Minibinder variants against a bacterial antibiotic biosynthesis monooxygenase family protein

The binder covers a surface where the target's helices meet its strands and a long loop, a mix of aromatic, aliphatic and charged side chains. The target is a bacterial protein of the antibiotic biosynthesis monooxygenase family, and the binder is a helical minibinder of 90 residues. All structures and outcomes here come from computation, not experiment.

Target sequence: MFIAVYEFDVKEGRESAFRAAWVEVTEAIYAQCGSLGSRLHSTNRPNIFVGYAQWPSRAQWEKDHVLLGEGYERARATMRDCLVSSKTIHELEVCDDYLQSEAAER

Starting binder: QLELTKEQKKLLKELRKIVRKNKKDPKKTVKKLKKAVKKNKHLSKKAKKAADKVIEEAGELENGFDFMSRLFFDLLATEILKADNEENKQ

A model of the two together, with the target as the first chain:
Amino acid sequence: MFIAVYEFDVKEGRESAFRAAWVEVTEAIYAQCGSLGSRLHSTNRPNIFVGYAQWPSRAQWEKDHVLLGEGYERARATMRDCLVSSKTIHELEVCDDYLQSEAAER
Amino acid sequence: QLELTKEQKKLLKELRKIVRKNKKDPKKTVKKLKKAVKKNKHLSKKAKKAADKVIEEAGELENGFDFMSRLFFDLLATEILKADNEENKQ
């Protein structure tokens, strides 16, 4: 299992717009690109957020995905507009996994 | 949902190689990507214009070819596909 960790430097005052746009972007990636899901984290620096994304493999993460949808396209544009910068700070392979999953009723 | 043509996929592979080789130098990356798009014989004029805009915008963002290289190629592929599907208007 491959993990990408992103650092987002968000423009002052654009944090709420960034978070909303990030949710729409990550939902589209999960629905259309075969990701295993992601989380967004606040940090002790108010404009800095950290994203954690799970993928079946590095190869799946690196594919040329084509994502469609006006909602996604607007959210992607909003997300980029909210950013001062972003970068991939870690590219990880899971070697030992002790994360506990809550048993789903479904 | 929509599939890229073989020619569109080949171009995106070329552009991905350019980004991998040059991503520490954004100005050089932008220049090389634009040149590859301009030289491509299969893209419509509308697709070339759309690609140039996406490439320039990525070059203006700090580390825009790092994280945004995954979203950049998704955006680039989407805009090329949309523009070429409308090419018969040109």

Each variant is made from, and compared with, the incumbent, the best design so far. Target residues are labelled as such; all other positions are the binder's.

The first variant changes N to G at position 63 and L to M at position 71. N63, in a loop, grazes target S86 and K87; L71, in helix 4, grazes target V25 and Y72. It outperforms the start in silico and becomes the incumbent. M71 settles against target V25 and R76, perhaps because methionine reaches farther, though G63 may contribute too.

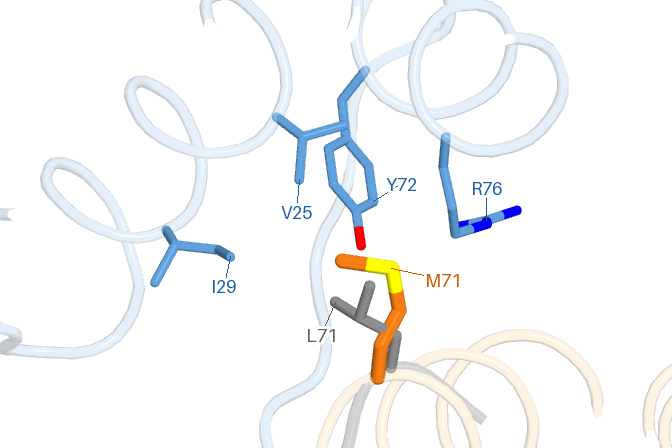
L to M at position 71 near target V25, I29, Y72 and R76, with the old side chain gray, the new orange and target residues blue. Dashes in these pictures mark polar contacts in a single prediction; the text follows the consensus of the predictions, so the two can differ.

Next come R to Q at position 16 and E to Q at position 57. R16, in helix 1, salt-bridges target D64 and hydrogen-bonds to target E62's backbone; the backbone of E57, in helix 3, bonds to target R80. The pair is predicted to be very harmful. No reliable binding pose emerges, possibly because glutamine cannot replace arginine's charge.

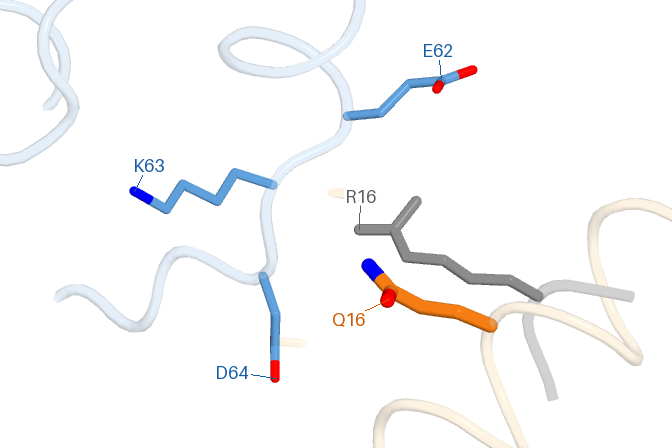
R to Q at position 16, with target E62, K63 and D64.

In helix 4, D to N at position 74 accompanies L to D at position 75. D74 touches target H65 and L67, and L75 leans on target R76. The mutations are predicted to be harmless but no improvement, so the incumbent stays. N74 keeps the old contacts, while D75 bonds to target Y72 and R76, gains that the cost of removing water from a carboxylate may offset.

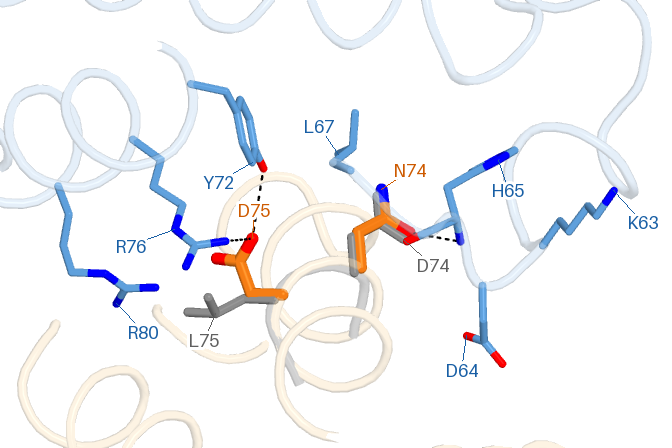
D to N at position 74 and L to D at position 75, with target H65, L67, Y72 and R76.

Two loop mutations follow, G to E at position 64 and S to G at position 69. G64 has no lasting contact; S69 touches target W61 and hydrogen-bonds to target T88. This variant underperforms in silico. E64 salt-bridges target R80, but position 69 disengages and the binder shifts, suggesting a poorer loop fit.

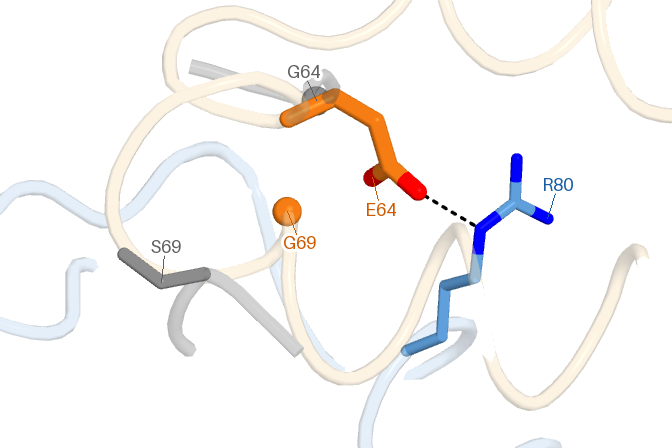
G to E at position 64 and S to G at position 69, with target R80 and the old binder overlaid on the new pose.

S to G at position 69 is then paired with D to N at position 74. S69 contacts target W61 and T88, and D74 target H65 and L67. The result outperforms the incumbent in silico by a wide margin, and both mutations are kept. N74 preserves its contacts, M68 reaches target V25, and R70 moves onto target W61 and E62. Glycine may let its neighbours settle, and asparagine removes a charge near target D64, but their effects are not separated.

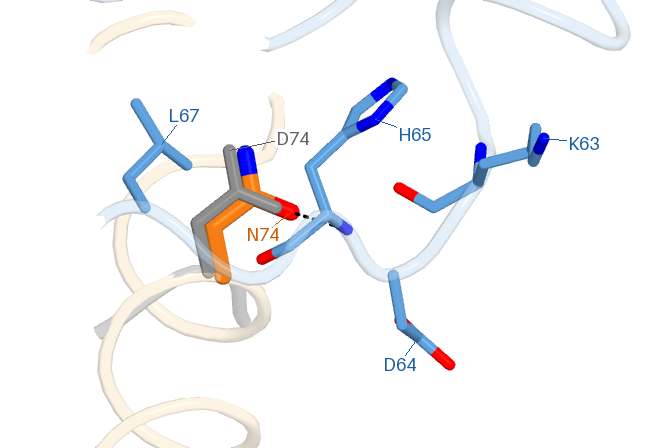
D to N at position 74, with target K63, D64, H65 and L67.

Another variant combines G to E at position 64, which lacks a steady partner, with L to D at position 75, which rests on target R76. It underperforms badly in silico. D75 salt-bridges target R76 and R80, but D66 loses its hydrogen bonds to target T88, perhaps because E64 distorts the loop.

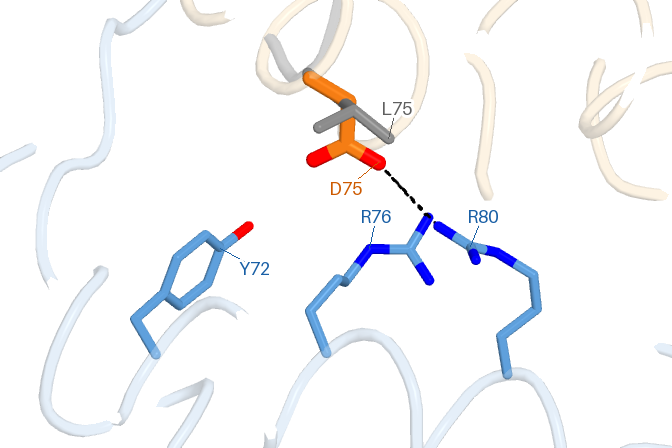
L to D at position 75, with target Y72, R76 and R80.

Two helix 4 side chains shrink: L to V at position 75, against target R76, and L to A at position 81, against target V66. The pair is predicted to be helpful and joins the incumbent. V75 still meets target R76, while A81 leaves target V66 and L2 moves in. Smaller side chains may ease the fit, though either mutation could be responsible.

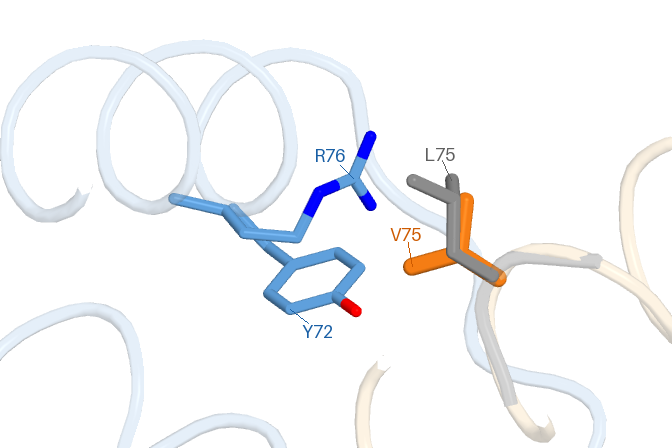
L to V at position 75, with target Y72 and R76.

G to E at position 64 now comes with F to I at position 65. G64 only brushes target R80, and F65 has no stable target contact. The prediction is strongly harmful. E64 pairs with target R80, but D66 again loses its bonds to target T88, consistent with a loop shape that depends on glycine.

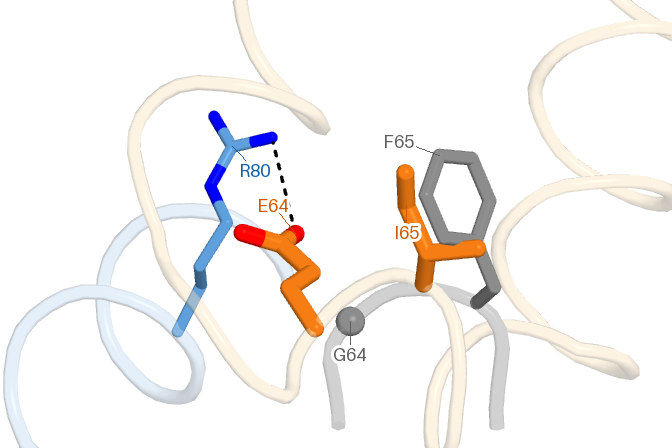
G to E at position 64 and F to I at position 65, with target R80.

The next mutations are L to I at position 61, a loop residue touching target R80 and L83, and V to D at position 75, on target R76. Together they underperform in silico. D75 bonds to target Y72, R76 and R80, but I61 loses target R80 and M71 loses target R76. The polar gains apparently do not repay the lost packing.

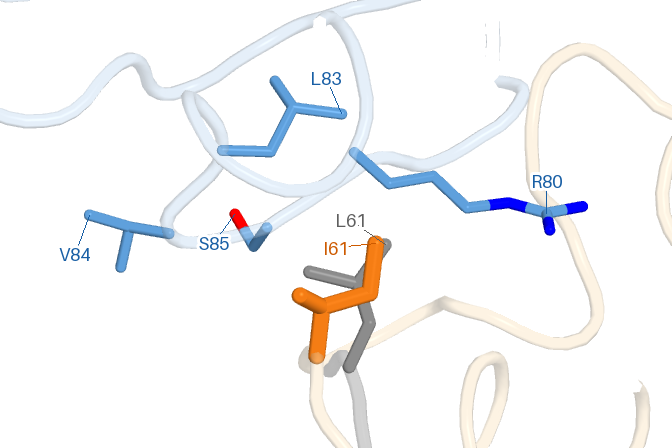
L to I at position 61, with target R80, L83, V84 and S85.

E to P at position 62 is tried with M to A at position 68. E62 touches target S85 and shares a backbone hydrogen bond with target S86; M68 nestles among target F8, V25 and M79. This is predicted to be harmful. P62 keeps the backbone bond, but of those three residues A68 reaches only target F8, probably leaving a hydrophobic pocket underfilled.

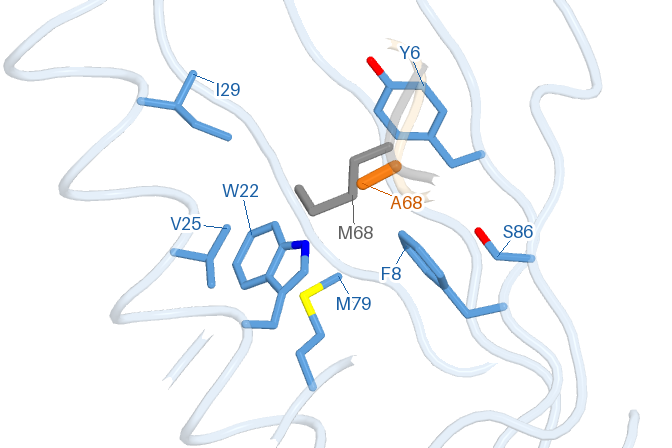
M to A at position 68, with target Y6, F8, V25 and M79.

Near the N terminus, L to I at position 2 and L to F at position 4 alter two residues lying on target V66. The incumbent outperforms this variant in silico. Both contacts survive and F4 adds target D64, but L12 loses target D64 and T78 loses target V66, so the ring may crowd its neighbours.

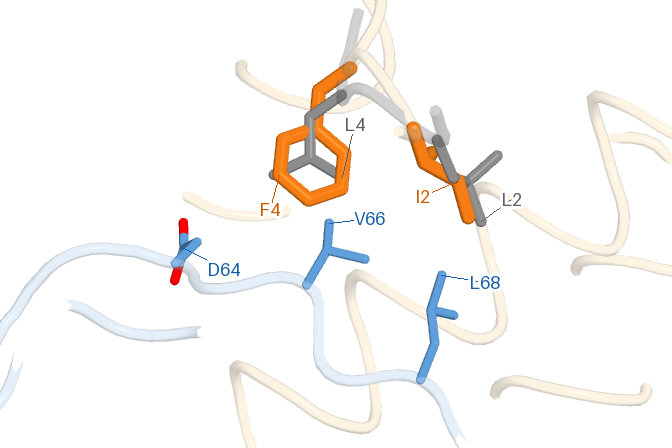
L to I at position 2 and L to F at position 4, with target D64, V66 and L68.

R to L at position 16 and R to N at position 70 replace both arginines that salt-bridge target D64; R70 also lies along target W61 and E62. The change is predicted to be harmful. L16 loses touch, and N70 hydrogen-bonds to target E62, K63 and D64. Even with R20 now pairing with target E62, neutral bonds seem a poor substitute at this acidic loop.

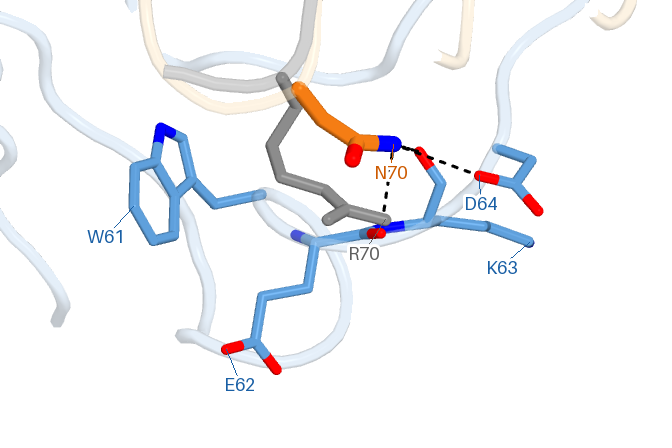
R to N at position 70, with target W61, E62, K63 and D64.

Back in the binder's loop, D to H at position 66 joins M to W at position 68. D66 holds target K87 and T88, and M68 contacts target F8, V25 and M79. The variant underperforms heavily in silico. W68 also reaches target W22 and I29, but H66 only skims target T88. Lost hydrogen bonds, an overfilled pocket or both could explain it.

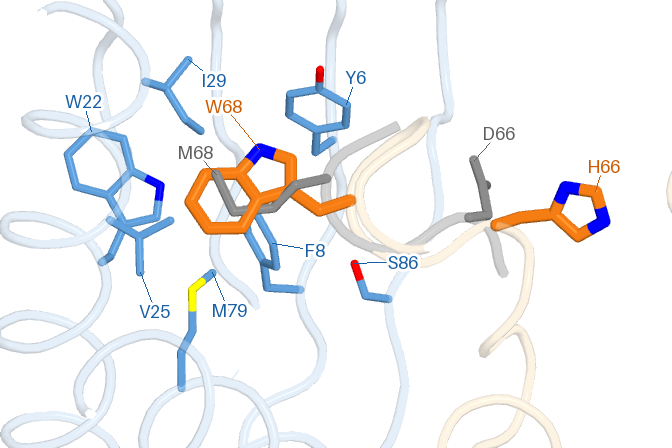
D to H at position 66 and M to W at position 68, with target Y6, F8, W22, V25 and M79.

E to P at position 62 returns alongside V to L at position 75. E62 contacts target S85 and S86, and V75 target R76. The combination is predicted to be harmful. The contacts are unchanged and do not explain why.

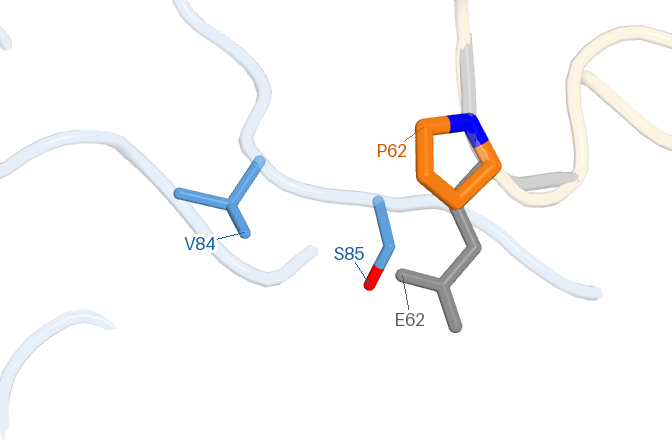
E to P at position 62, with target V84 and S85.

N to V at position 74 and V to E at position 75 alter neighbours that touch target H65 and L67, and target R76, respectively. The variant performs about level in silico and is not adopted. V74 loses the hydrogen bond to target H65's backbone, while E75 salt-bridges target R76 and R80, so the effects may cancel.

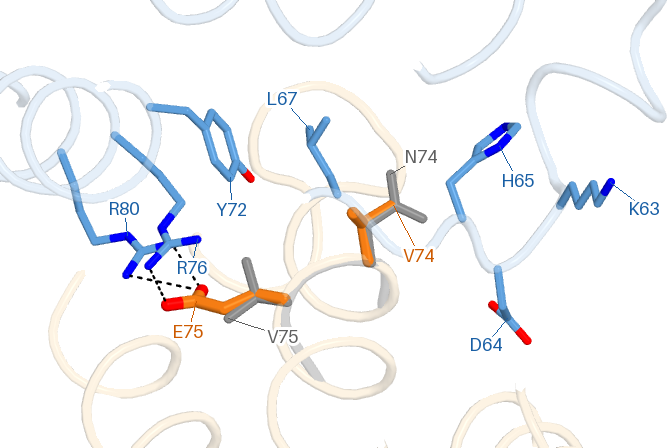
N to V at position 74 and V to E at position 75, with target H65, L67, R76 and R80.

E to D at position 57 comes with F to P at position 73. E57's backbone bonds to target R80, and F73 grazes target D64. The pair underperforms in silico. Those contacts persist, but M71 leaves target I29, possibly because proline, lacking a backbone NH, disturbs helix 4.

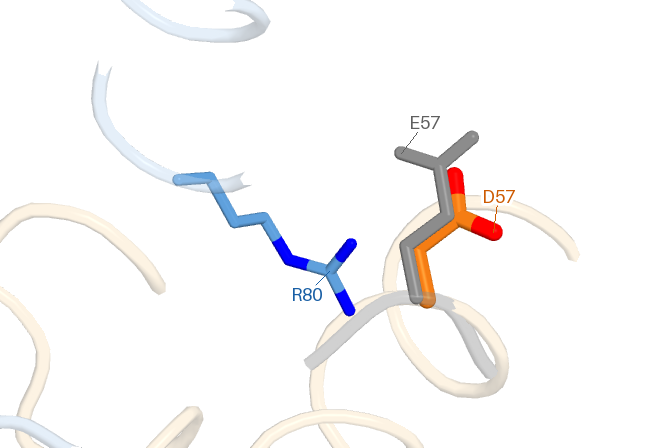
E to D at position 57, with target R80.

Two helix 4 side chains grow: V to W at position 75, on target R76, and A to R at position 77, just within reach of target D64 and H65. This is predicted to be harmful. W75 adds target R80, and R77 engages target D64 and V66, but L2, L4 and L12 lose that loop, suggesting that they are displaced.

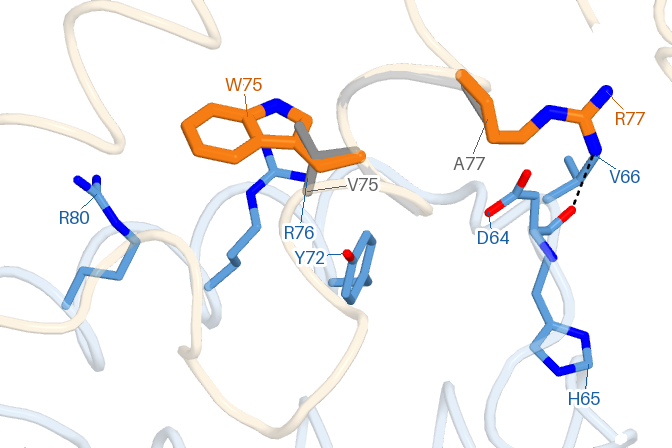
V to W at position 75 and A to R at position 77, with target D64, V66, R76 and R80.

M to W at position 68 is combined with M to L at position 71. M68 contacts target F8, V25 and M79, and M71 target I29, Y72 and R76. In silico, the variant underperforms by a large margin. W68 touches more of the pocket, while L71 retains only target R76. Flexible methionines probably fit this space better.

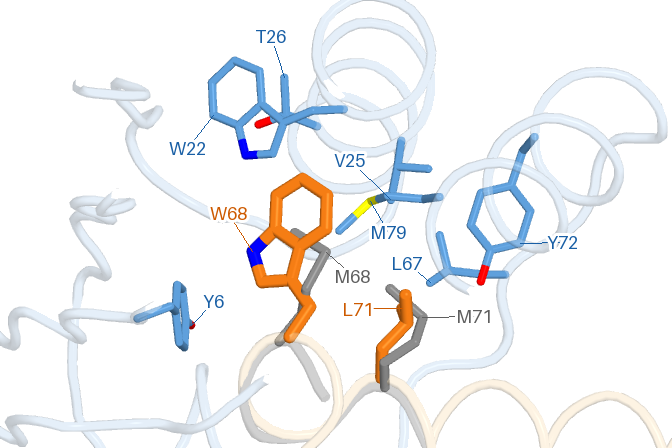
M to W at position 68 and M to L at position 71, with target W22, V25, Y72 and M79.

G to S at position 69 and V to L at position 75 restore two starting residues. G69 lightly touches target Y6, W61 and T88, and V75 rests on target R76. The reversal is predicted to be very harmful. Neither gains a partner, while M68 loses target V25 and M71 loses target I29 and Y72, fitting the idea that glycine helps seat both methionines.

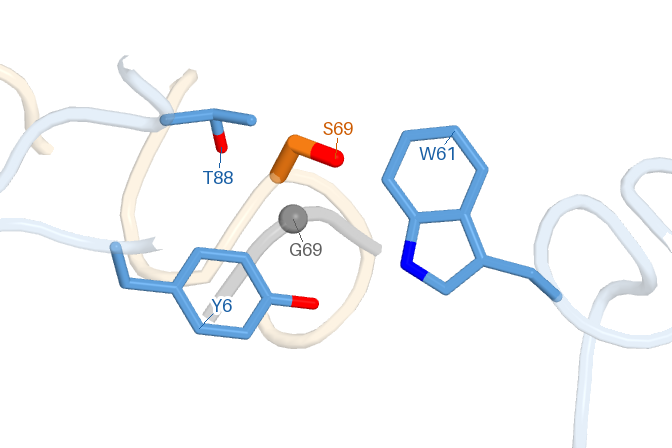
G to S at position 69, with target Y6, W61 and T88.

The best design overall carries G63, G69, M71, N74, V75 and A81. It far outperforms the start in silico, and its interface is confidently predicted.

Final binder: QLELTKEQKKLLKELRKIVRKNKKDPKKTVKKLKKAVKKNKHLSKKAKKAADKVIEEAGELEGGFDFMGRMFFNVLATEIAKADNEENKQ

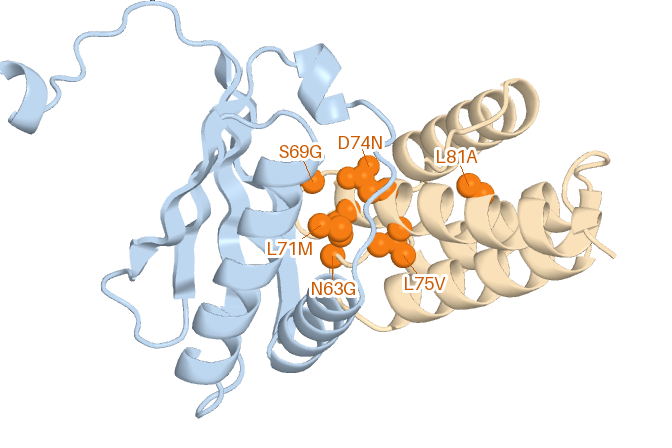
The final complex, with the target pale blue, the binder pale orange and side chains that differ from the start as orange spheres.

The predictions favor flexible, medium-sized hydrophobic side chains at the center: M68 against target F8, V25 and M79, and M71 against target I29, Y72 and R76, with L61 and F67 covering target R80 and L83. They favor glycine at positions 64 and 69, probably for loop shape. Around this core, D66 hydrogen-bonds to target T88, R16 and R70 supply positive charge to target D64, and L2 and L4 cover target V66. Positions 74 and 75 appear more tolerant, with neutral asparagine and compact valine serving well.

The predictions disfavor glutamate at position 64, alanine or tryptophan at 68, proline at 62 or 73, loss of the arginines, and extra bulk beside target D64 and V66, although each was tested only alongside another mutation. New salt bridges to target R76 or R80 never come with a predicted improvement, so preserving the existing packing and hydrogen bonds looks more valuable than adding contacts.